Substitutions in a nanobody against ATP synthase subunit F

The target was subunit F of ATP synthase from Bacillota: MKSLIISRSMDILTWLRLAGVEGFFCRNSDELKRNFKNCKDDETLGIIILTESDFKEIEEDVIKVKLSKKLPLVVTIPDKGGLKDKDFILKYVKESVGVKIS

The starting nanobody, numbered sequentially along its chain, was: QLQLVESGGGLVQPGGSLRLSCEASGFTVSNRYNGWYRQAPGKQRELVAFIYIRGKTDYADSVKGRFTISRDNAKNTVYLQMNSLRPEDTAIYYCATYGPPGPIQIELEEYWGKGTPVTVSS

Co-folded model of the target and the binder:
């Protein structure tokens, strides 16, 4: 199963892509919502990753998925945490989904 | 240590009203998602009303316009105002809470009350 980040943040997308995590850049809230709706029904995905800000923007759609208890799982990560938090985010994603990220 | 206690159920005639209360202890309701569910005899439990952390609400089609979910943060209580009650609203009503959401959590913590019976009968 694959992990995918969907975000309006190019910085976090770039960081996670360097660590081997695919992502979609969204320019605005409408793109974020549309991409999330497409991905939530993608059977090849095990995990969708959102920043806390992106989660809050599309909260209703995300919560419906979380409460359904179906794949894909939705994981939120901090928006801003500097370089030290990036290592923490990578460890969390690796441990939670069983995906090797290095 | 988390508890949800429902109250306000009972027997009511068709067309009547009831106000259910769900009082929380051990946490605050304002940073959680809250829902009312019901289960009639021989049927599956169904979502009736849901309130999001930021206050938006959602309802089952069968109760739209008749039921209102609300939250009183000062009393740490979630309410379900049920108006224009019908015999098909007869069920045990359960309060549920989810969350709070946070970074790194995959699943929201989930807690349920014991339920309060509502009977709508002539």

All structures and binding effects here were computed, and would need testing by experiment.

The first candidate, Y52F in CDR2, was predicted to bind about as tightly as the starting design, which was retained. Tyrosine had rested against the target's helical residues E60 and I63, and phenylalanine kept both contacts while also reaching E59. The hydroxyl therefore seemed to contribute little.

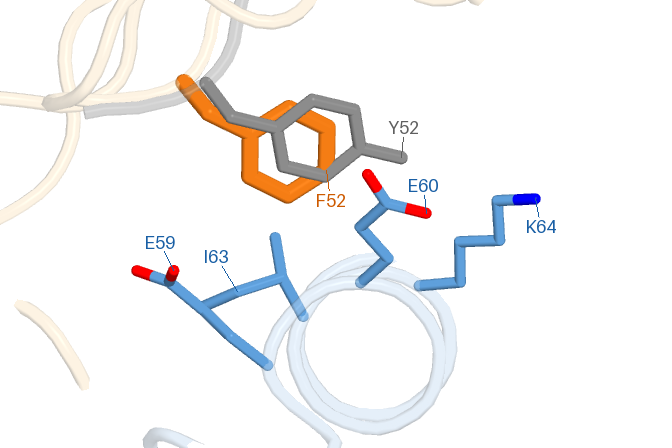
Y52F, with the old side chain in gray, the new one in orange, and target residues E59, E60, I63 and K64 in blue. These views use one predicted model apiece and draw its polar contacts as dashes; some don't hold up in repeat predictions, and the text doesn't count them.

I106W in CDR3 left predicted binding essentially unchanged and was not kept. Isoleucine had touched target L73 and V75 and made a backbone hydrogen bond to target K66. Tryptophan lost that bond but extended to target I47 and S96, while nanobody D58 gained a salt bridge with target K64. The gains and the loss may have canceled out.

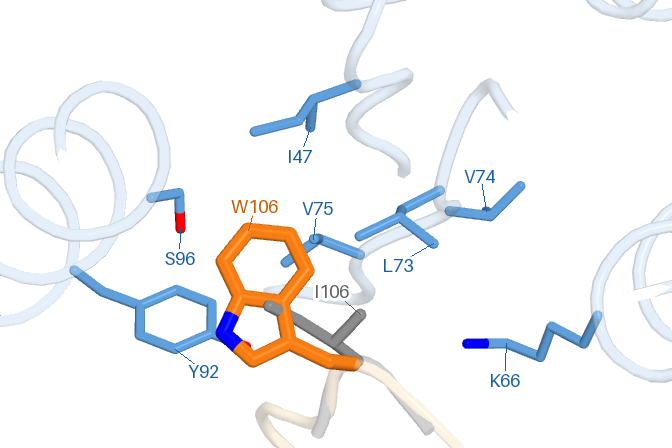
I106W among target residues including I47, K66, L73, V75 and S96.

With I104L, also in CDR3, the nanobody was predicted to bind more tightly, and this became the best design so far. Both isomers made a backbone-to-backbone hydrogen bond with target T76 and lay against the target's aromatic F88 and Y92. Elsewhere, nanobody D58 gained a salt bridge with target K64, and the backbone of nanobody Q105 bonded to target K66. Leucine branches farther from the backbone, which may have let the loop settle more comfortably.

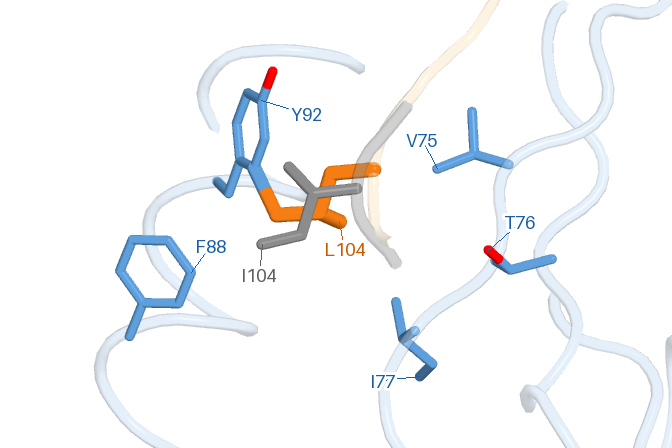
I104L beside target V75, T76, I77, F88 and Y92.

Adding I106A was expected to enhance affinity, making I104L + I106A the best design so far. Alanine preserved both the backbone hydrogen bond to target K66 and the contact with target L73, so the contacts did not explain the gain. They did suggest that a methyl group was enough at this position.

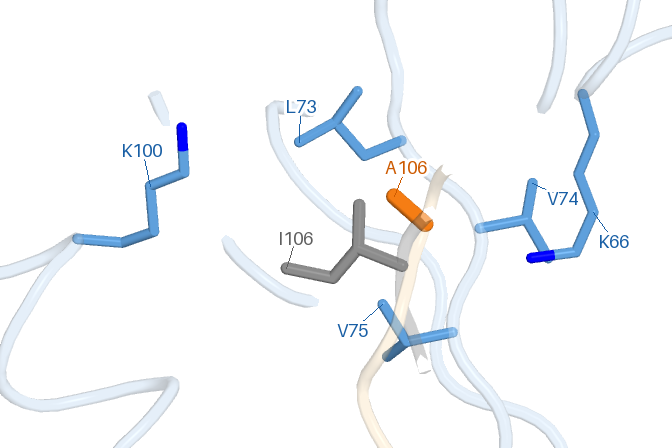
I106A with nearby target residues K66, L73, V74 and V75.

The CDR3 substitution P103G was inferior by the score. Proline had only grazed target T76 and Y92. Glycine formed hydrogen bonds with T76, but nanobody L104 lost its own backbone bond to that residue, and nanobody Y52 lost contact with target E59. Exchanging a rigid residue for a flexible one may have disturbed how the loop lined up with the target strand.

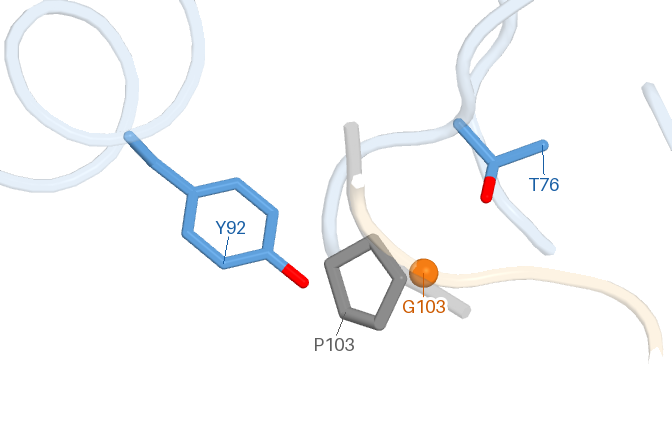
P103G next to target T76 and Y92.

Q105L, further along CDR3, was predicted to diminish binding. The backbone hydrogen bond to target K66 survived, although nanobody Y52 no longer touched target E59. Leucine found no packing partner on the target, so it may have left a hydrophobic group exposed where polar glutamine was better suited.

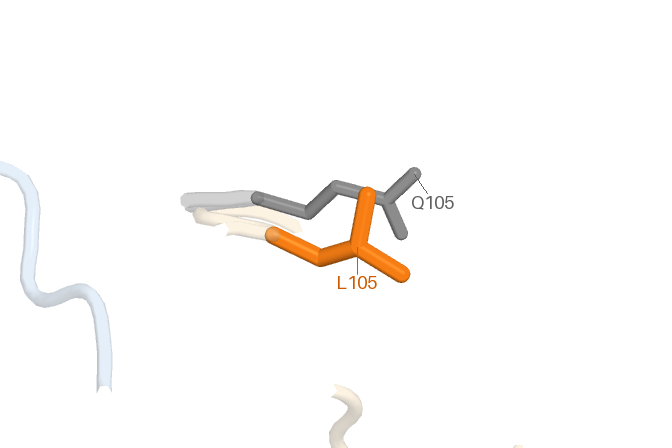
Q105L, with no target residue near enough to be drawn.

The candidate carrying P101L in CDR3 was predicted to bind more weakly than the best design so far. Proline and leucine both leaned on the ring of target F55, and the contacts offered no clear cause. The larger side chain brought no additional partner within reach.

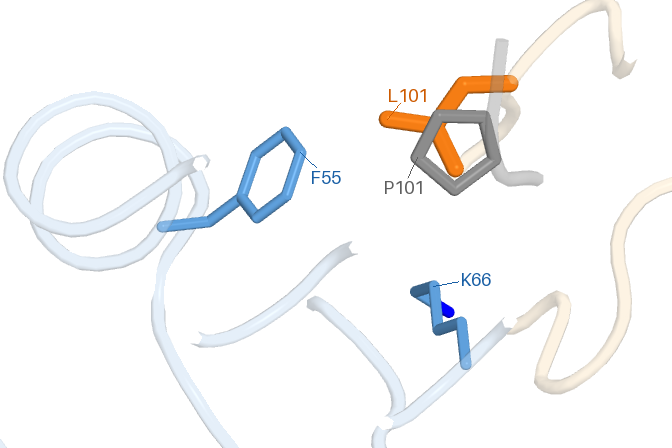
P101L alongside target F55 and K66.

L104I, which restored the starting residue with A106 now present, was expected to reduce affinity. Isoleucine kept the backbone bond to target T76 and the contact with Y92, and added target I77, while nanobody Y52 parted from target E59. Leucine was thus preferred in both backgrounds, a reminder that an extra contact need not mean a better fit.

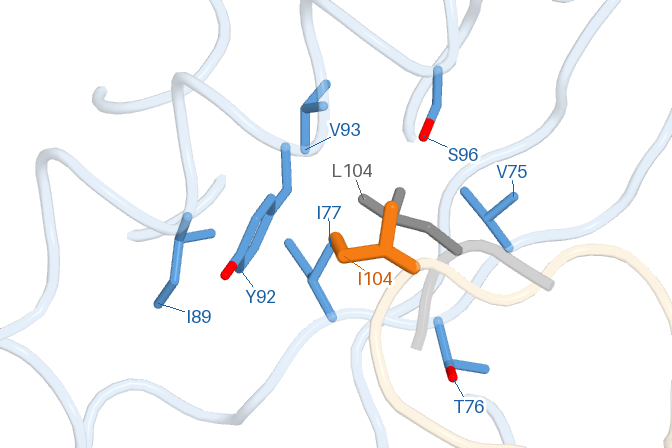
L104I surrounded by target residues including V75, T76, I77 and Y92.

F50Y in CDR2 was far inferior by the score. Either ring sat against target I63 and L67, and the only contact lost was between nanobody Y52 and target E59. A plausible cause was the added hydroxyl, since pressing a polar group against aliphatic side chains strips away its water without supplying a hydrogen bond in return.

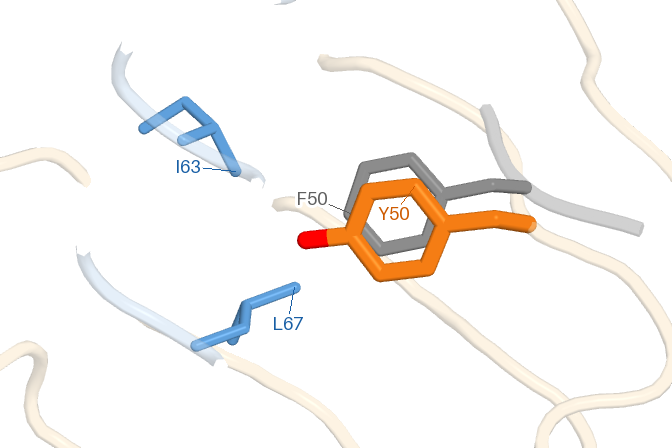
F50Y facing target I63 and L67.

In CDR1, Y33W was predicted to diminish binding. Like tyrosine, tryptophan hydrogen-bonded to target E59 and made close contact with E59 and I63. It also reached target F55, but nanobody P101 lost its hold on that residue. The larger ring may have gained its contact by displacing part of CDR3.

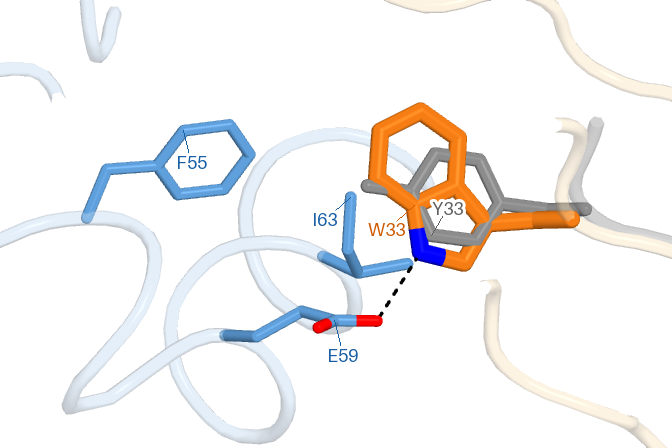
Y33W with target F55, E59 and I63.

A106R in CDR3 gave a candidate expected to bind more weakly. Arginine touched target V75 as well as L73, but gave up the backbone hydrogen bond to target K66, and the contact of nanobody Y52 with target E59 also disappeared. A long, positively charged side chain probably suited this hydrophobic strand surface poorly, especially with a lysine nearby.

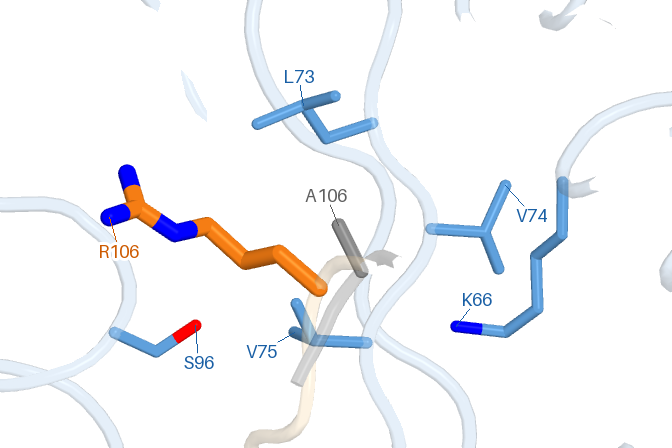
A106R near target K66, L73, V74, V75 and S96.

G102Y in CDR3 came out about level by the score and was not carried forward. The glycine backbone had hydrogen-bonded to target T76, whereas tyrosine only brushed it, and nanobody Q105 lost its backbone bond to target K66. Those bonds may have been dispensable, or offset by something the contacts did not reveal.

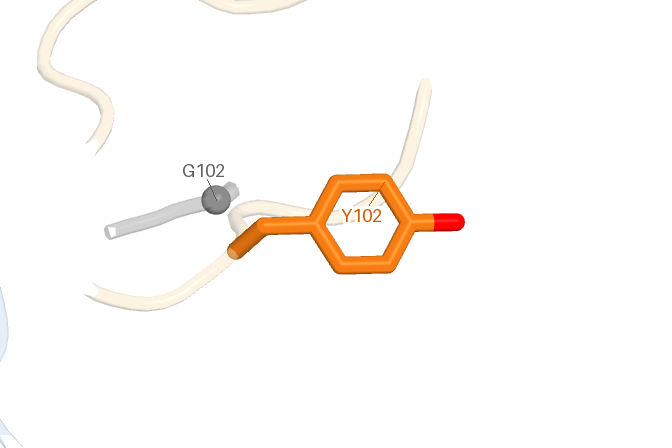
G102Y, shown without target residues because none lay close enough.

P101S made no appreciable difference to expected affinity, so I104L + I106A remained the best design so far. Serine held on to target F55, as proline had, and added both packing and a hydrogen bond with target K66. These may have compensated for the loss of proline's rigidity, whereas leucine had offered nothing new.

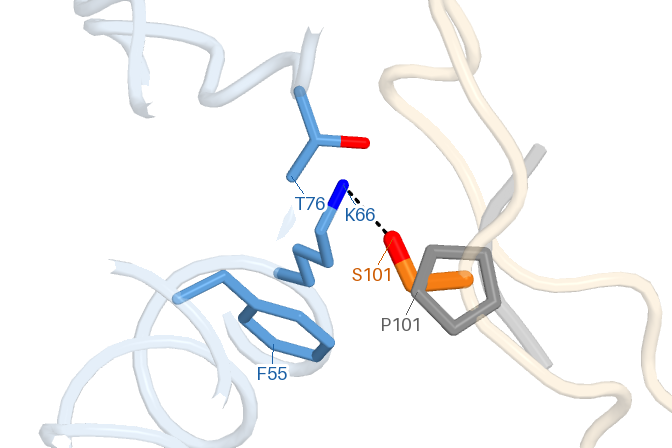
P101S beside target F55, K66 and T76.

With Q105F, the nanobody was predicted to bind more weakly. Phenylalanine, like glutamine, engaged target K66 only through a backbone hydrogen bond. Nanobody P103 picked up a contact with target P78, while nanobody Y52 lost the one with target E59. As with leucine, a hydrophobic side chain here apparently had nothing to bury itself against.

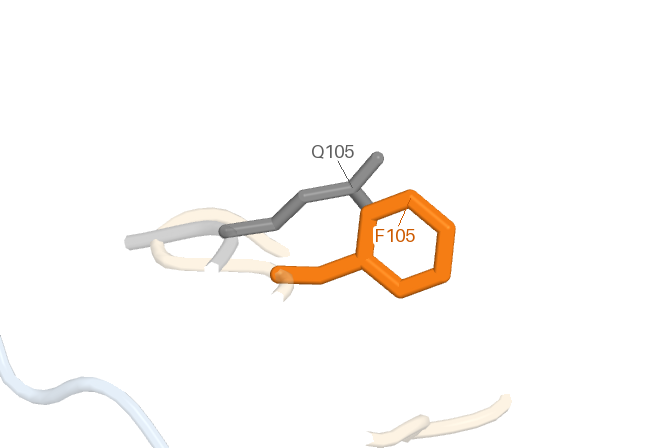
Q105F, with no target residue within drawing distance.

G99P in CDR3 was predicted to boost binding, and it joined I104L + I106A in the best design so far. Neither glycine nor proline made lasting contact with the target, but nearby nanobody P101 now also pressed against target I63 and K66. The salt bridge to target E60 passed from nanobody K56 to R54. Proline restricts the backbone and may have held the loop in a shape suited to binding. Nanobody Y52 lost its contact with target E59 here too, so that loss alone was unlikely to explain the earlier setbacks.

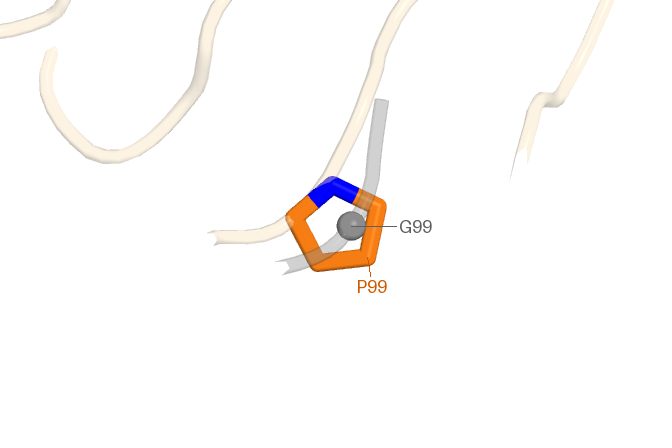
G99P, with no target residue close enough to appear.

A106N was inferior by the score to that design. Asparagine retained alanine's backbone bond to target K66 and its contact with L73, and added a hydrogen bond to the backbone of target V74. The new bond may not have repaid the cost of removing water from an amide beside hydrophobic residues.

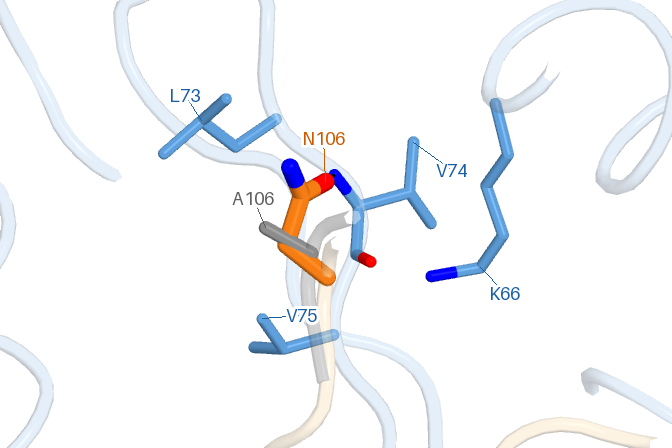
A106N next to target K66, L73, V74 and V75.

F50W was expected to reduce affinity sharply. Tryptophan met the same target residues as phenylalanine, I63 and L67, while the salt bridge to target E60 moved back from nanobody R54 to K56. Together with F50Y, this suggested a snug hydrophobic site with little tolerance for a larger or more polar ring.

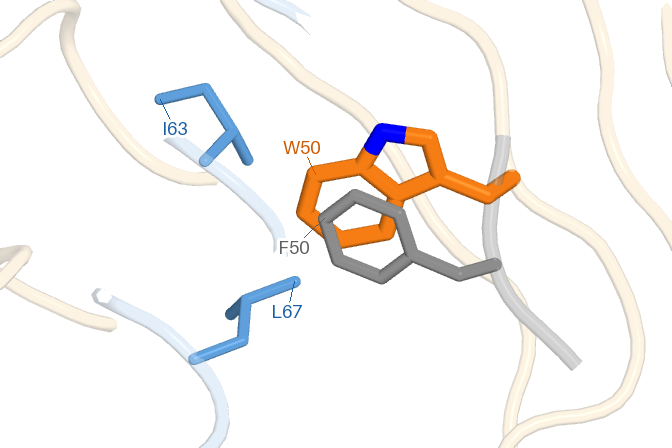
F50W against target I63 and L67.

The L104V candidate was predicted to bind far more weakly. Leucine's backbone bond to target T76 and its contacts with F88 and Y92 all vanished, leaving valine against target S96 as the nanobody shifted position. Nanobody P101 and Q105 both let go of target K66, and nanobody K56 replaced R54 in the salt bridge to target E60. New contacts, from nanobody P101 to target T76 and nanobody Y52 to target E59, did not make up the difference. Valine was probably too short to anchor the loop on the aromatic patch.

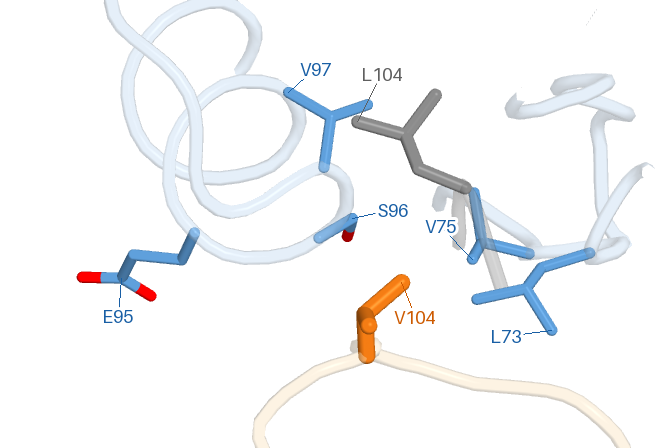
L104V, with the old binder laid onto the new pose, near target L73, V75, E95, S96 and V97.

The best design overall was G99P + I104L + I106A: QLQLVESGGGLVQPGGSLRLSCEASGFTVSNRYNGWYRQAPGKQRELVAFIYIRGKTDYADSVKGRFTISRDNAKNTVYLQMNSLRPEDTAIYYCATYPPPGPLQAELEEYWGKGTPVTVSS

It was far superior to the starting nanobody by the score, and its interface was predicted with moderate confidence.

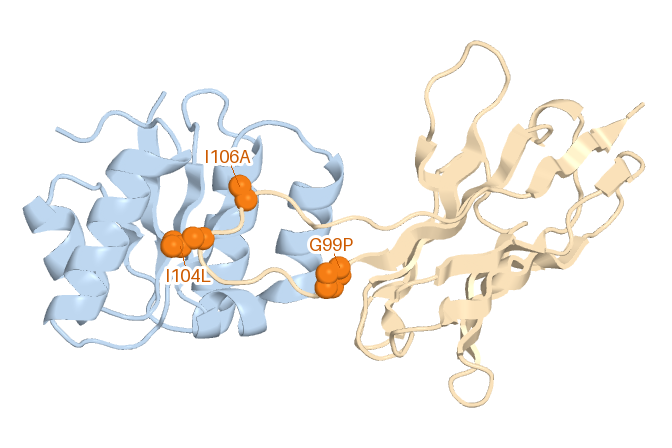
The whole final complex, with the target in pale blue, the nanobody in pale orange and the side chains that differ from the start as orange spheres.

Against this target, the predictions favored a nanobody that covered a helix while laying CDR3 along a neighboring strand. Nanobody Y33, F50, Y52, Y98, P101 and L108 covered the helix's hydrophobic face at target F55, I63 and L67. Around that face, nanobody R54, D58 and E110 paired with the opposite charges of target E60, K64 and K69. Phenylalanine was strongly preferred at nanobody position 50, tyrosine was preferred to tryptophan at 33, and either tyrosine or phenylalanine served at 52.

In CDR3, the predictions favored leucine at 104, lying against target F88 and Y92 with its backbone bonded to T76, and a small alanine at 106, with its backbone bonded to target K66. They also favored proline at 99 and 103, proline or serine at 101, and polar glutamine at 105. They argued against larger or more polar rings at 50, leucine at 101, glycine at 103, beta-branched residues at 104, hydrophobic residues at 105, and charged or polar ones at 106.